# Editing a nanobody against ribosomal protein bS16

The target was the bacterial small ribosomal subunit protein bS16.

Target sequence: MAVKIRLTRMGAKKAPFYRIVATDSRKARDGMYIEQIGYYDPTKEPALVNIDAEIAKKWLNNGAQPTETVRNLFKANGIIEK

Starting nanobody, numbered sequentially along the chain: QVQLVESGGGLVQTGDSLRLSCAASGRGVRIYDMGWFRQAPGKERELVAAISGYPRYPYYADFAKGRFTISRDNAKNMLYLRMSSLKPEDTAVYYCAASTRPLRLGSTSGYDYWGQGTQVTVSS

Backbone model:
């Protein structure tokens, strides 16, 4: 099982707006995403983060591996405990 | 299977406004992103604008910025394009398109479903 949870850019260049997505780690190209978990806008103060907890926990329980950035977002937003 | 039906095209004059609509229907398939494309006679089909569903985040081609507004009603499965300050060069067949996977919004590929198009003609 080679599913990762990562950020992918949804916005245009110079507009860093991201989806949080489950993706097959062997297919790291744009448009090869399995499912959207949430979105993240780092340009807001505070940063805008919206995570569907049910979908996020489903993928985590199935062994999907978040990237370091996504793991930090999940921790800060109550998806992963510390 | 998704079906897309455009409406709202027609003949208008330079400077006019026009609102295109696209009704999406179908079962068993989640629609993530939607977009409007256009094709003028003798030209390649080009992206006009795209919009995500969650959240509703728009993207515009350079020629559309400031004149066109894409919007979406997720509850009604409707996609809209409000076009203002129309010019003769906006004359084209306009197509609604939908993707069942999340896309990068400026992408012109990855749209799985297409409408049959609606003609917009802008006279001087």
């Amino acid at each position: 099982m080679a599913v990762k949870i990562r950020l992918t850019r949804m916005g245009a260049k110079k507009a860093p707006f991201y989806r949080i997505v489950a993706t097959d780690s062997r297919k790291a190209r744009d448009g090869m995403y399995i499912e959207q978990i949430g979105y993240y806008d780092p340009t807001k103060e505070p940063a805008l983060v919206n995570i569907d907890a049910e979908i996020a926990k489903k993928w985590l329980n199935n062994g999907a591996q978040p990237t370091e950035t996504v793991r930090n977002l999940f921790k800060a937003n109550g998806i992963i405990e510390k | 299977q998704v079906q897309l039906v455009e409406s709202g095209g027609g003949l208008v004059q330079t400077g006019d406004s026009l609102r295109l609509s696209c009704a999406a229907s179908g079962r068993g398939v989640r629609i993530y992103d939607m977009g409007w494309f256009r094709q003028a006679p003798g030209k390649e089909r080009e992206l006009v604008a795209a919009i995500s569903g969650y959240p509703r985040y728009p993207y515009y081609a350079d020629f559309a910025k400031g004149r066109f507004t894409i919007s979406r009603d997720n509850a009604k499965n409707m996609l809209y394009l409000r076009m203002s300050s129309l010019k003769p060069e906006d004359t084209a067949v306009y197509y609604c398109a939908a993707s069942t996977r999340p896309l990068r919004l400026g992408s012109t590929s990855g749209y799985d479903y297409w409408g049959q198009g609606t003609q917009v003609t802008v006279s001087s």

All structures here were computed, and every change in binding was predicted rather than measured.

## Tyr57Glu/Pro102Asp/Arg104Tyr

With Tyr57Glu/Pro102Asp/Arg104Tyr, predicted affinity fell far below that of the starting design. In the starting nanobody, Tyr57 of CDR2 lay against the target's Met10, Gly11 and Phe17, and Pro102 of CDR3 against its Arg19 and Tyr33. The candidate could not be placed reliably, perhaps because acids were poor substitutes for these rings. Removing the binder's Arg104 from near the like-charged target Arg9 did not rescue it.

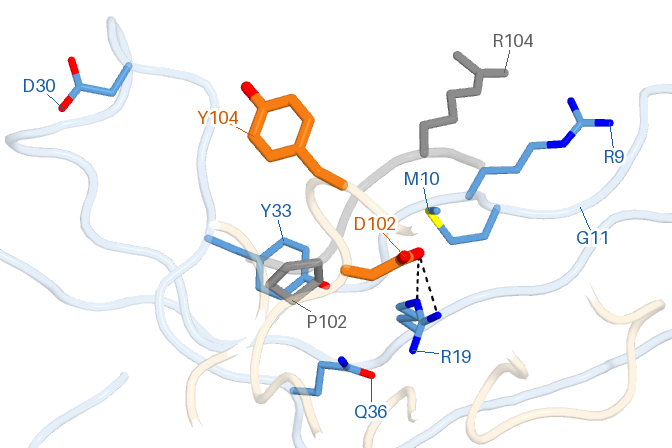
Pro102Asp and Arg104Tyr near target Arg9, Arg19 and Tyr33, with old side chains gray, new ones orange and target residues blue. Dashes in these pictures mark polar contacts in a single prediction; the description keeps to bonds found in a majority of the models.

## Tyr59Trp/Pro102Thr/Arg104Gln

Tyr59Trp/Pro102Thr/Arg104Gln also came out far behind in the prediction. The binder's Tyr59, in CDR2, had rested on target Ala12, and tryptophan added bulk there. No dependable pose emerged. Proline restricts the backbone, so losing it may have loosened CDR3, although any of the edits could have been responsible.

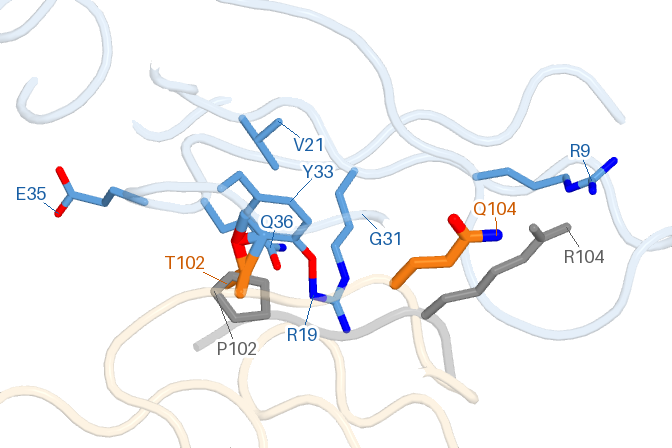
Pro102Thr and Arg104Gln with target Arg9, Arg19 and Tyr33.

## Pro55Leu/Pro102Tyr

Pro55Leu/Pro102Tyr was a much poorer predicted binder, leaving the starting design as the running best. The nanobody's Pro55, in CDR2, had nestled against target Met10, Phe17 and Tyr39. Both replacements could offer nonpolar contact, but both were larger and more flexible than proline. With the pose unresolved, crowding and altered loop shape remained only possibilities.

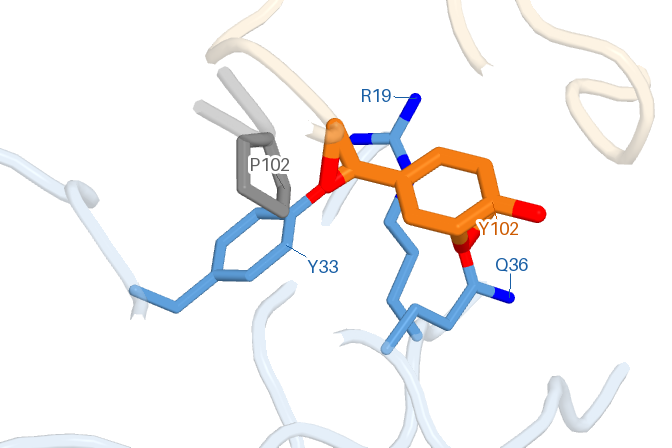
Pro102Tyr beside target Arg19, Tyr33 and Gln36.

## Tyr32Asn/Tyr54Trp/Ser107Asn

Predicted affinity rose with Tyr32Asn/Tyr54Trp/Ser107Asn, and this candidate became the running best. In CDR2, Tyr54 had covered the target's strand residues Gln36, Gly38, Tyr39 and Asn50. Trp54 kept that packing and a backbone hydrogen bond to Gln36, and its broader ring also reached Ile37 and Asp52, though the hydrogen bond to Asn50 was lost.

In CDR3, Ser107 had made no lasting contact, whereas the longer Asn107 hydrogen-bonded to the backbone of target loop residues Asp30 and Gly31. The binder's Arg104 now lay against target Gly31, no longer close to Arg9, while its Leu105 stopped packing against target Met10. Position 32 in CDR1 only grazed the target before and after. Wider aromatic coverage, new loop bonds and less charge repulsion probably helped, but no edit could be credited alone.

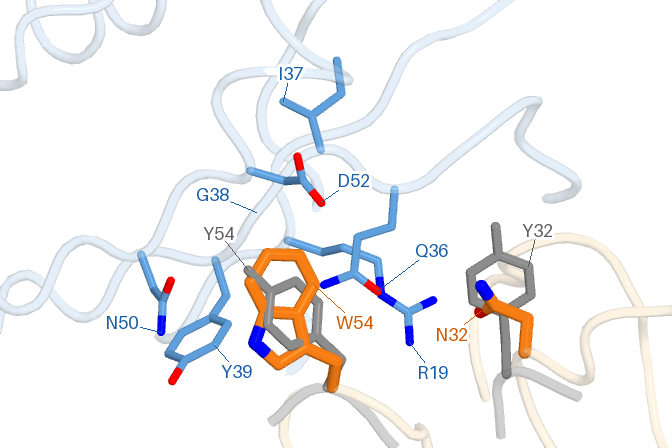
Tyr54Trp and Tyr32Asn with target Arg19, Gln36 to Tyr39, Asn50 and Asp52.

## Tyr57Arg/Leu103Val/Arg104Ile

Against the new running best, Tyr57Arg/Leu103Val/Arg104Ile lowered predicted affinity sharply. The binder's Arg57 still met target Met10 and Phe17 but missed Gly11. In CDR3, the shorter Val103 kept leucine's backbone hydrogen bond to target Arg19 but lost its contact with Met32. Ile104 merely brushed the surface, where arginine had formed a backbone-to-backbone hydrogen bond with target Gly31.

The pose shifted, adding contacts around target Met10 and Gly11 but breaking the backbone bond between binder Pro102 and target Tyr33. The gains apparently could not replace CDR3's hold on the target loop from Gly31 to Tyr33.

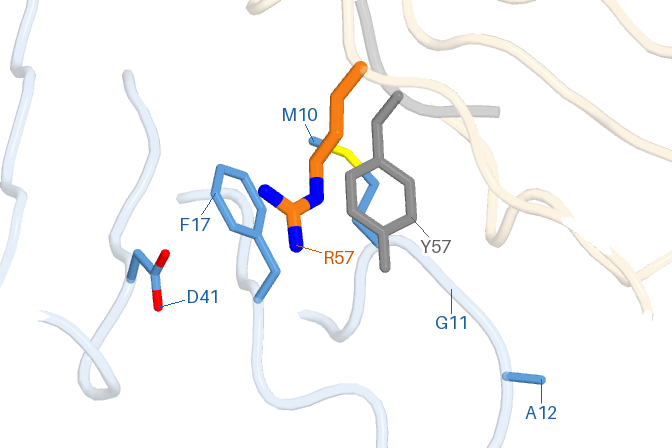
Tyr57Arg near target Met10, Gly11 and Phe17.

## Arg101Phe/Arg104Trp

Predicted affinity was far lower with Arg101Phe/Arg104Trp. In CDR3, Phe101 lay on target Met32 just as arginine had. Trp104, however, settled on target Met10 and gave up the bond to Gly31. The binder's Leu105 regained target Met10, but its Pro102 lost the Tyr33 bond and Ile34 contact, and its Trp54 left Asp52. Again, trading backbone bonds for nonpolar contact near Met10 seemed costly.

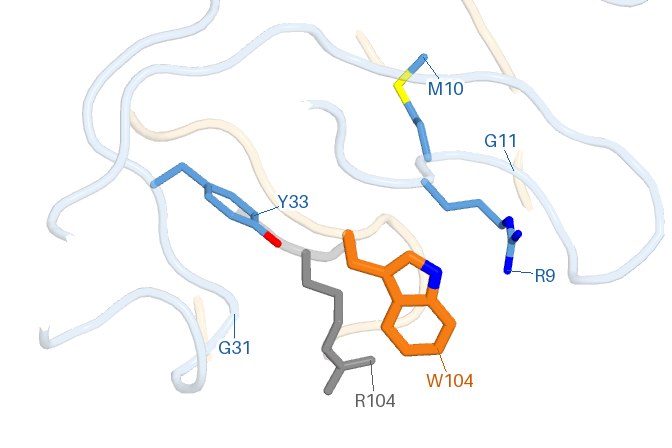
Arg104Trp with target Arg9, Met10, Gly31 and Tyr33.

## Ser52Ala/Leu103Tyr

The Ser52Ala/Leu103Tyr candidate came out far behind the running best in the prediction and had no trustworthy pose. The binder's Ser52, in CDR2, had only skimmed target Met10 and Arg19, so alanine removed little direct contact. Leu103 had been more engaged, and a tyrosine ring may have fitted poorly between target Arg19 and Met32.

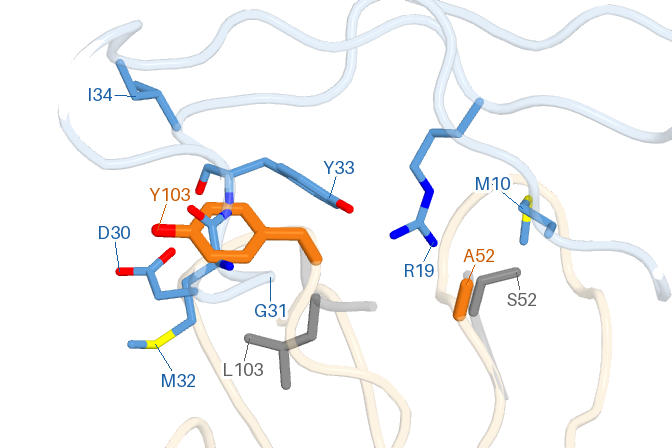
Leu103Tyr and Ser52Ala, overlaid on the earlier pose, near target Met10, Arg19 and Met32.

## Trp54Met/Tyr57Leu/Arg101Val

Predicted affinity decreased steeply with Trp54Met/Tyr57Leu/Arg101Val. The edits removed the CDR2 rings covering the target's Gln36 to Tyr39 strand and its Met10/Phe17 patch, and shortened the side chain on target Met32. No convincing complex formed in the model. All the replacements were hydrophobic, which suggested that size and shape mattered beyond greasiness.

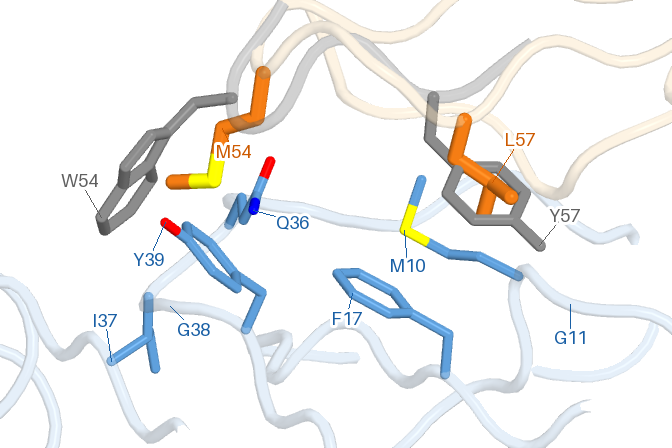
Trp54Met and Tyr57Leu, overlaid on the earlier pose, with target Met10, Phe17 and Gln36 to Tyr39.

## Asp33Asn/Leu105Val

Asp33Asn/Leu105Val made a much poorer predicted binder, whose position on the target was uncertain. The nanobody's Asp33, in CDR1, had formed a salt bridge with target Arg19. Asparagine has nearly the same shape but no charge. Since the binder's Leu105 had hardly reached target Met10, the missing charge was the likelier cause.

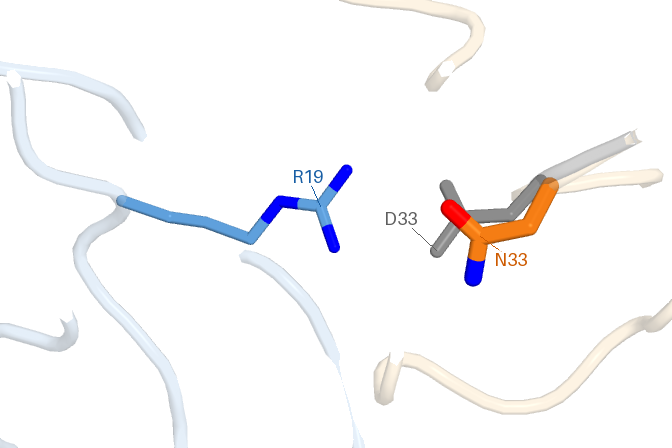
Asp33Asn, overlaid on the earlier pose, beside target Arg19.

## Trp54Tyr/Arg104Pro/Asn107Gly

With Trp54Tyr/Arg104Pro/Asn107Gly, predicted affinity fell a long way. The binder's restored Tyr54 hydrogen-bonded to target Gln36 and Asn50 but packed only against Tyr39. Pro104, which has no backbone NH, met target Tyr33 and lost the Gly31 bond. Gly107 had no side chain to reach target Asp30 and Gly31. The binder's Pro102 also lost its bond to target Tyr33, and its Leu103 left Met32, so both CDR2 and CDR3 appeared to loosen.

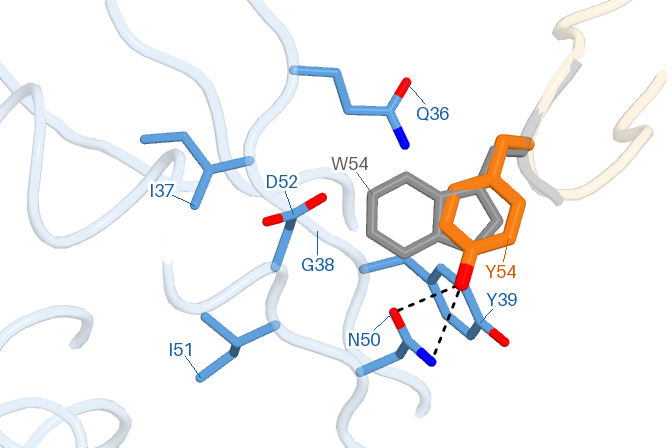
Trp54Tyr with target Gln36 to Tyr39, Asn50 and Asp52.

## Pro102Asp/Arg104Tyr

Tried on the running best and without Tyr57Glu, Pro102Asp/Arg104Tyr still came out far behind in the prediction. Here the binder's Pro102 had touched target Arg19 and Tyr33 through Gln36, while Pro102 and Arg104 made the backbone bonds to target Tyr33 and Gly31. No reliable pose survived. Aspartate might have paired with target Arg19, but it also brought negative charge toward Glu35 and removed proline's rigidity.

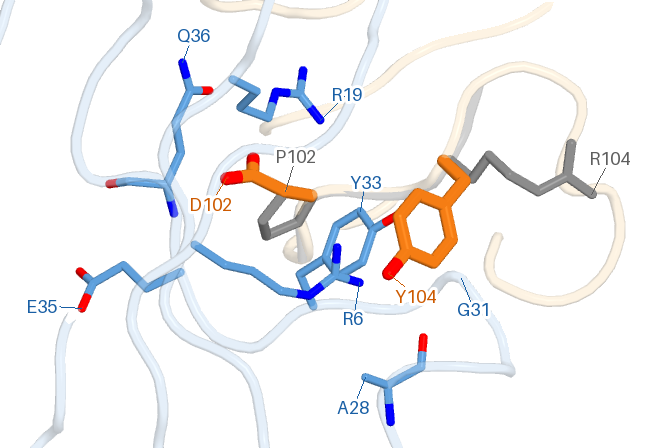
Pro102Asp and Arg104Tyr, overlaid on the earlier pose, near target Arg19, Gly31, Tyr33 and Glu35.

## Tyr57Arg/Pro102Asp

Predicted affinity was also much lower for Tyr57Arg/Pro102Asp, which could not be positioned with confidence. Both edits put a charge where a ring had lain, on the target's Met10/Phe17 patch and beside its Tyr33. Keeping the binder's Arg104 was therefore not enough to offset them.

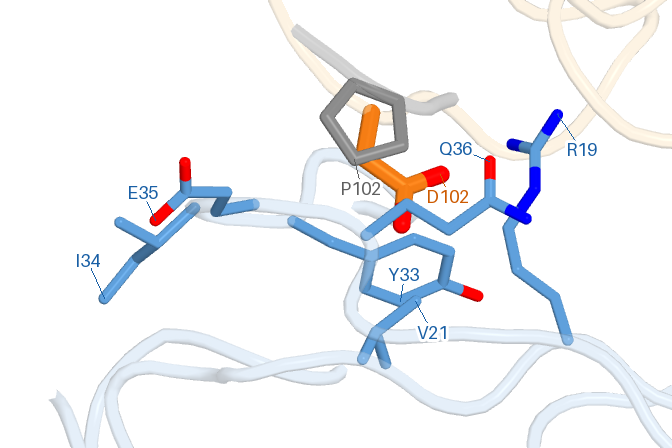
Pro102Asp, overlaid on the earlier pose, with target Arg19, Val21 and Tyr33 to Gln36.

## Asp33Leu/Tyr57Lys/Arg101Tyr

Asp33Leu/Tyr57Lys/Arg101Tyr brought a large decrease in predicted affinity and no settled pose. The binder's Leu33 could not form a salt bridge with target Arg19, Lys57 offered no ring to target Phe17, and Tyr101 replaced the arginine lying on target Met32. The result fitted a need for the Asp33 charge without isolating it.

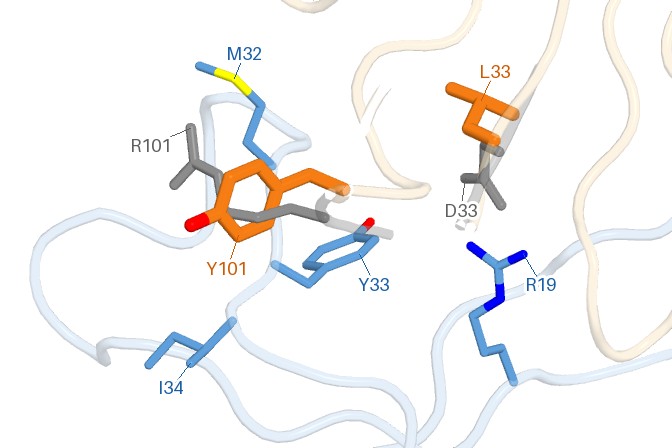
Arg101Tyr and Asp33Leu, overlaid on the earlier pose, near target Arg19 and Met32.

## Tyr57Trp/Leu103His

Tyr57Trp/Leu103His was a far poorer predicted binder than the running best. Tryptophan preserved aromatic character at the site facing target Met10, Gly11 and Phe17, but added bulk. Histidine put a polar ring where leucine had met target Met32. Either could have disturbed the fit, and without a credible pose the contacts could not say which.

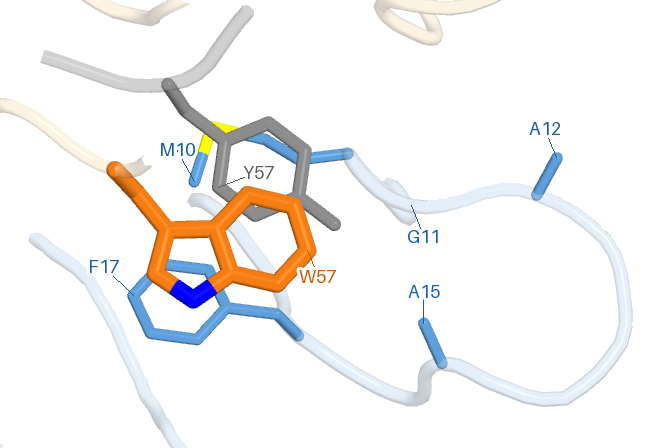
Tyr57Trp with target Met10, Gly11, Ala12 and Phe17.

## Asn32His/Asp33Asn/Arg101His

Predicted affinity fell heavily with Asn32His/Asp33Asn/Arg101His, and the pose was again undefined. The binder's Asn32 had only grazed target Arg19 and Gln36, and its Arg101 had rested on target Met32. As in the other candidates lacking Asp33, losing the salt bridge to target Arg19 was a plausible cause, though the histidines may have contributed.

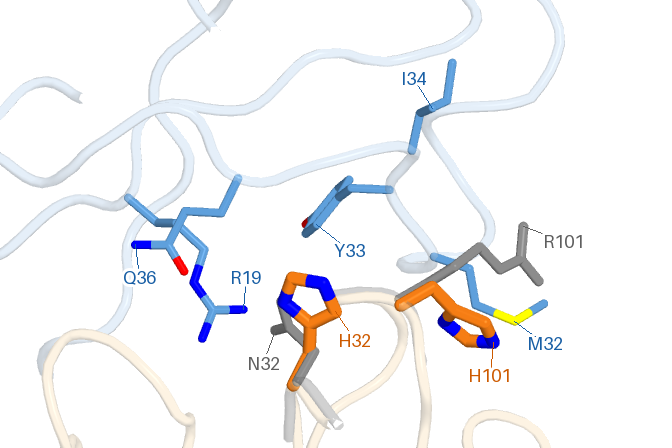
Arg101His and Asn32His, overlaid on the earlier pose, with target Arg19, Met32 and Gln36.

## Ser52Tyr/Pro55Glu

Ser52Tyr/Pro55Glu came out ahead in the prediction and became the running best. The binder's Tyr52 packed against target Met10, which serine had scarcely reached. Glu55 kept proline's contacts with target Phe17 and Tyr39, and added a salt bridge to Arg19 and a hydrogen bond to Gln36. Glutamate's nonpolar stem and charged tip seemed to suit this mixed surface, though the pair's effects were not separated.

The binder's Asn32 gained a hydrogen bond to target Gln36. Its Trp54 lost the backbone bond to Gln36 and traded packing on Asn50 for a hydrogen bond. Its Tyr57 left target Gly11 but bonded to the Met10 backbone.

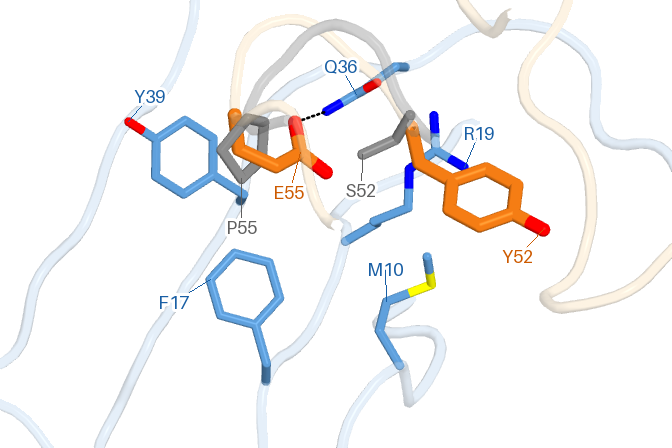
Pro55Glu and Ser52Tyr with target Met10, Phe17, Arg19, Gln36 and Tyr39.

## The resulting design and what bS16 asks of a binder

The best design overall carried Tyr32Asn/Ser52Tyr/Tyr54Trp/Pro55Glu/Ser107Asn. Its predicted affinity was far higher than at the start, and its interface was modelled with moderate confidence.

Final sequence: QVQLVESGGGLVQTGDSLRLSCAASGRGVRINDMGWFRQAPGKERELVAAIYGWERYPYYADFAKGRFTISRDNAKNMLYLRMSSLKPEDTAVYYCAASTRPLRLGNTSGYDYWGQGTQVTVSS

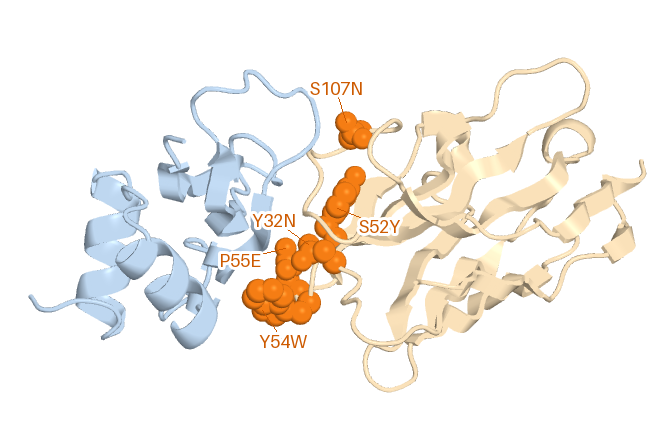
The final complex, with the target pale blue, the binder pale orange and side chains that differ from the start as orange spheres.

The predictions favored acids at binder positions 33 and 55, both pairing with target Arg19. They favored broad aromatic cover, with Trp54 on the target's Gln36 to Tyr39 strand, Tyr52 on its Met10, and Tyr57 on its Met10 and Phe17. A small amide at binder position 32 supplied a hydrogen bond to target Gln36.

In CDR3, they favored keeping rigid Pro102, aliphatic Leu103 and long Arg104, which made backbone hydrogen bonds with target Tyr33, Arg19 and Gly31, respectively. The binder's polar Asn107 added another bond to the Gly31 backbone.

The predictions argued against neutralizing the binder's Asp33, replacing its Tyr57, shrinking its Trp54, or altering its residues 101 to 104, even for new nonpolar contact. Because edits always came in groups, these cautions applied most firmly to the combinations tried.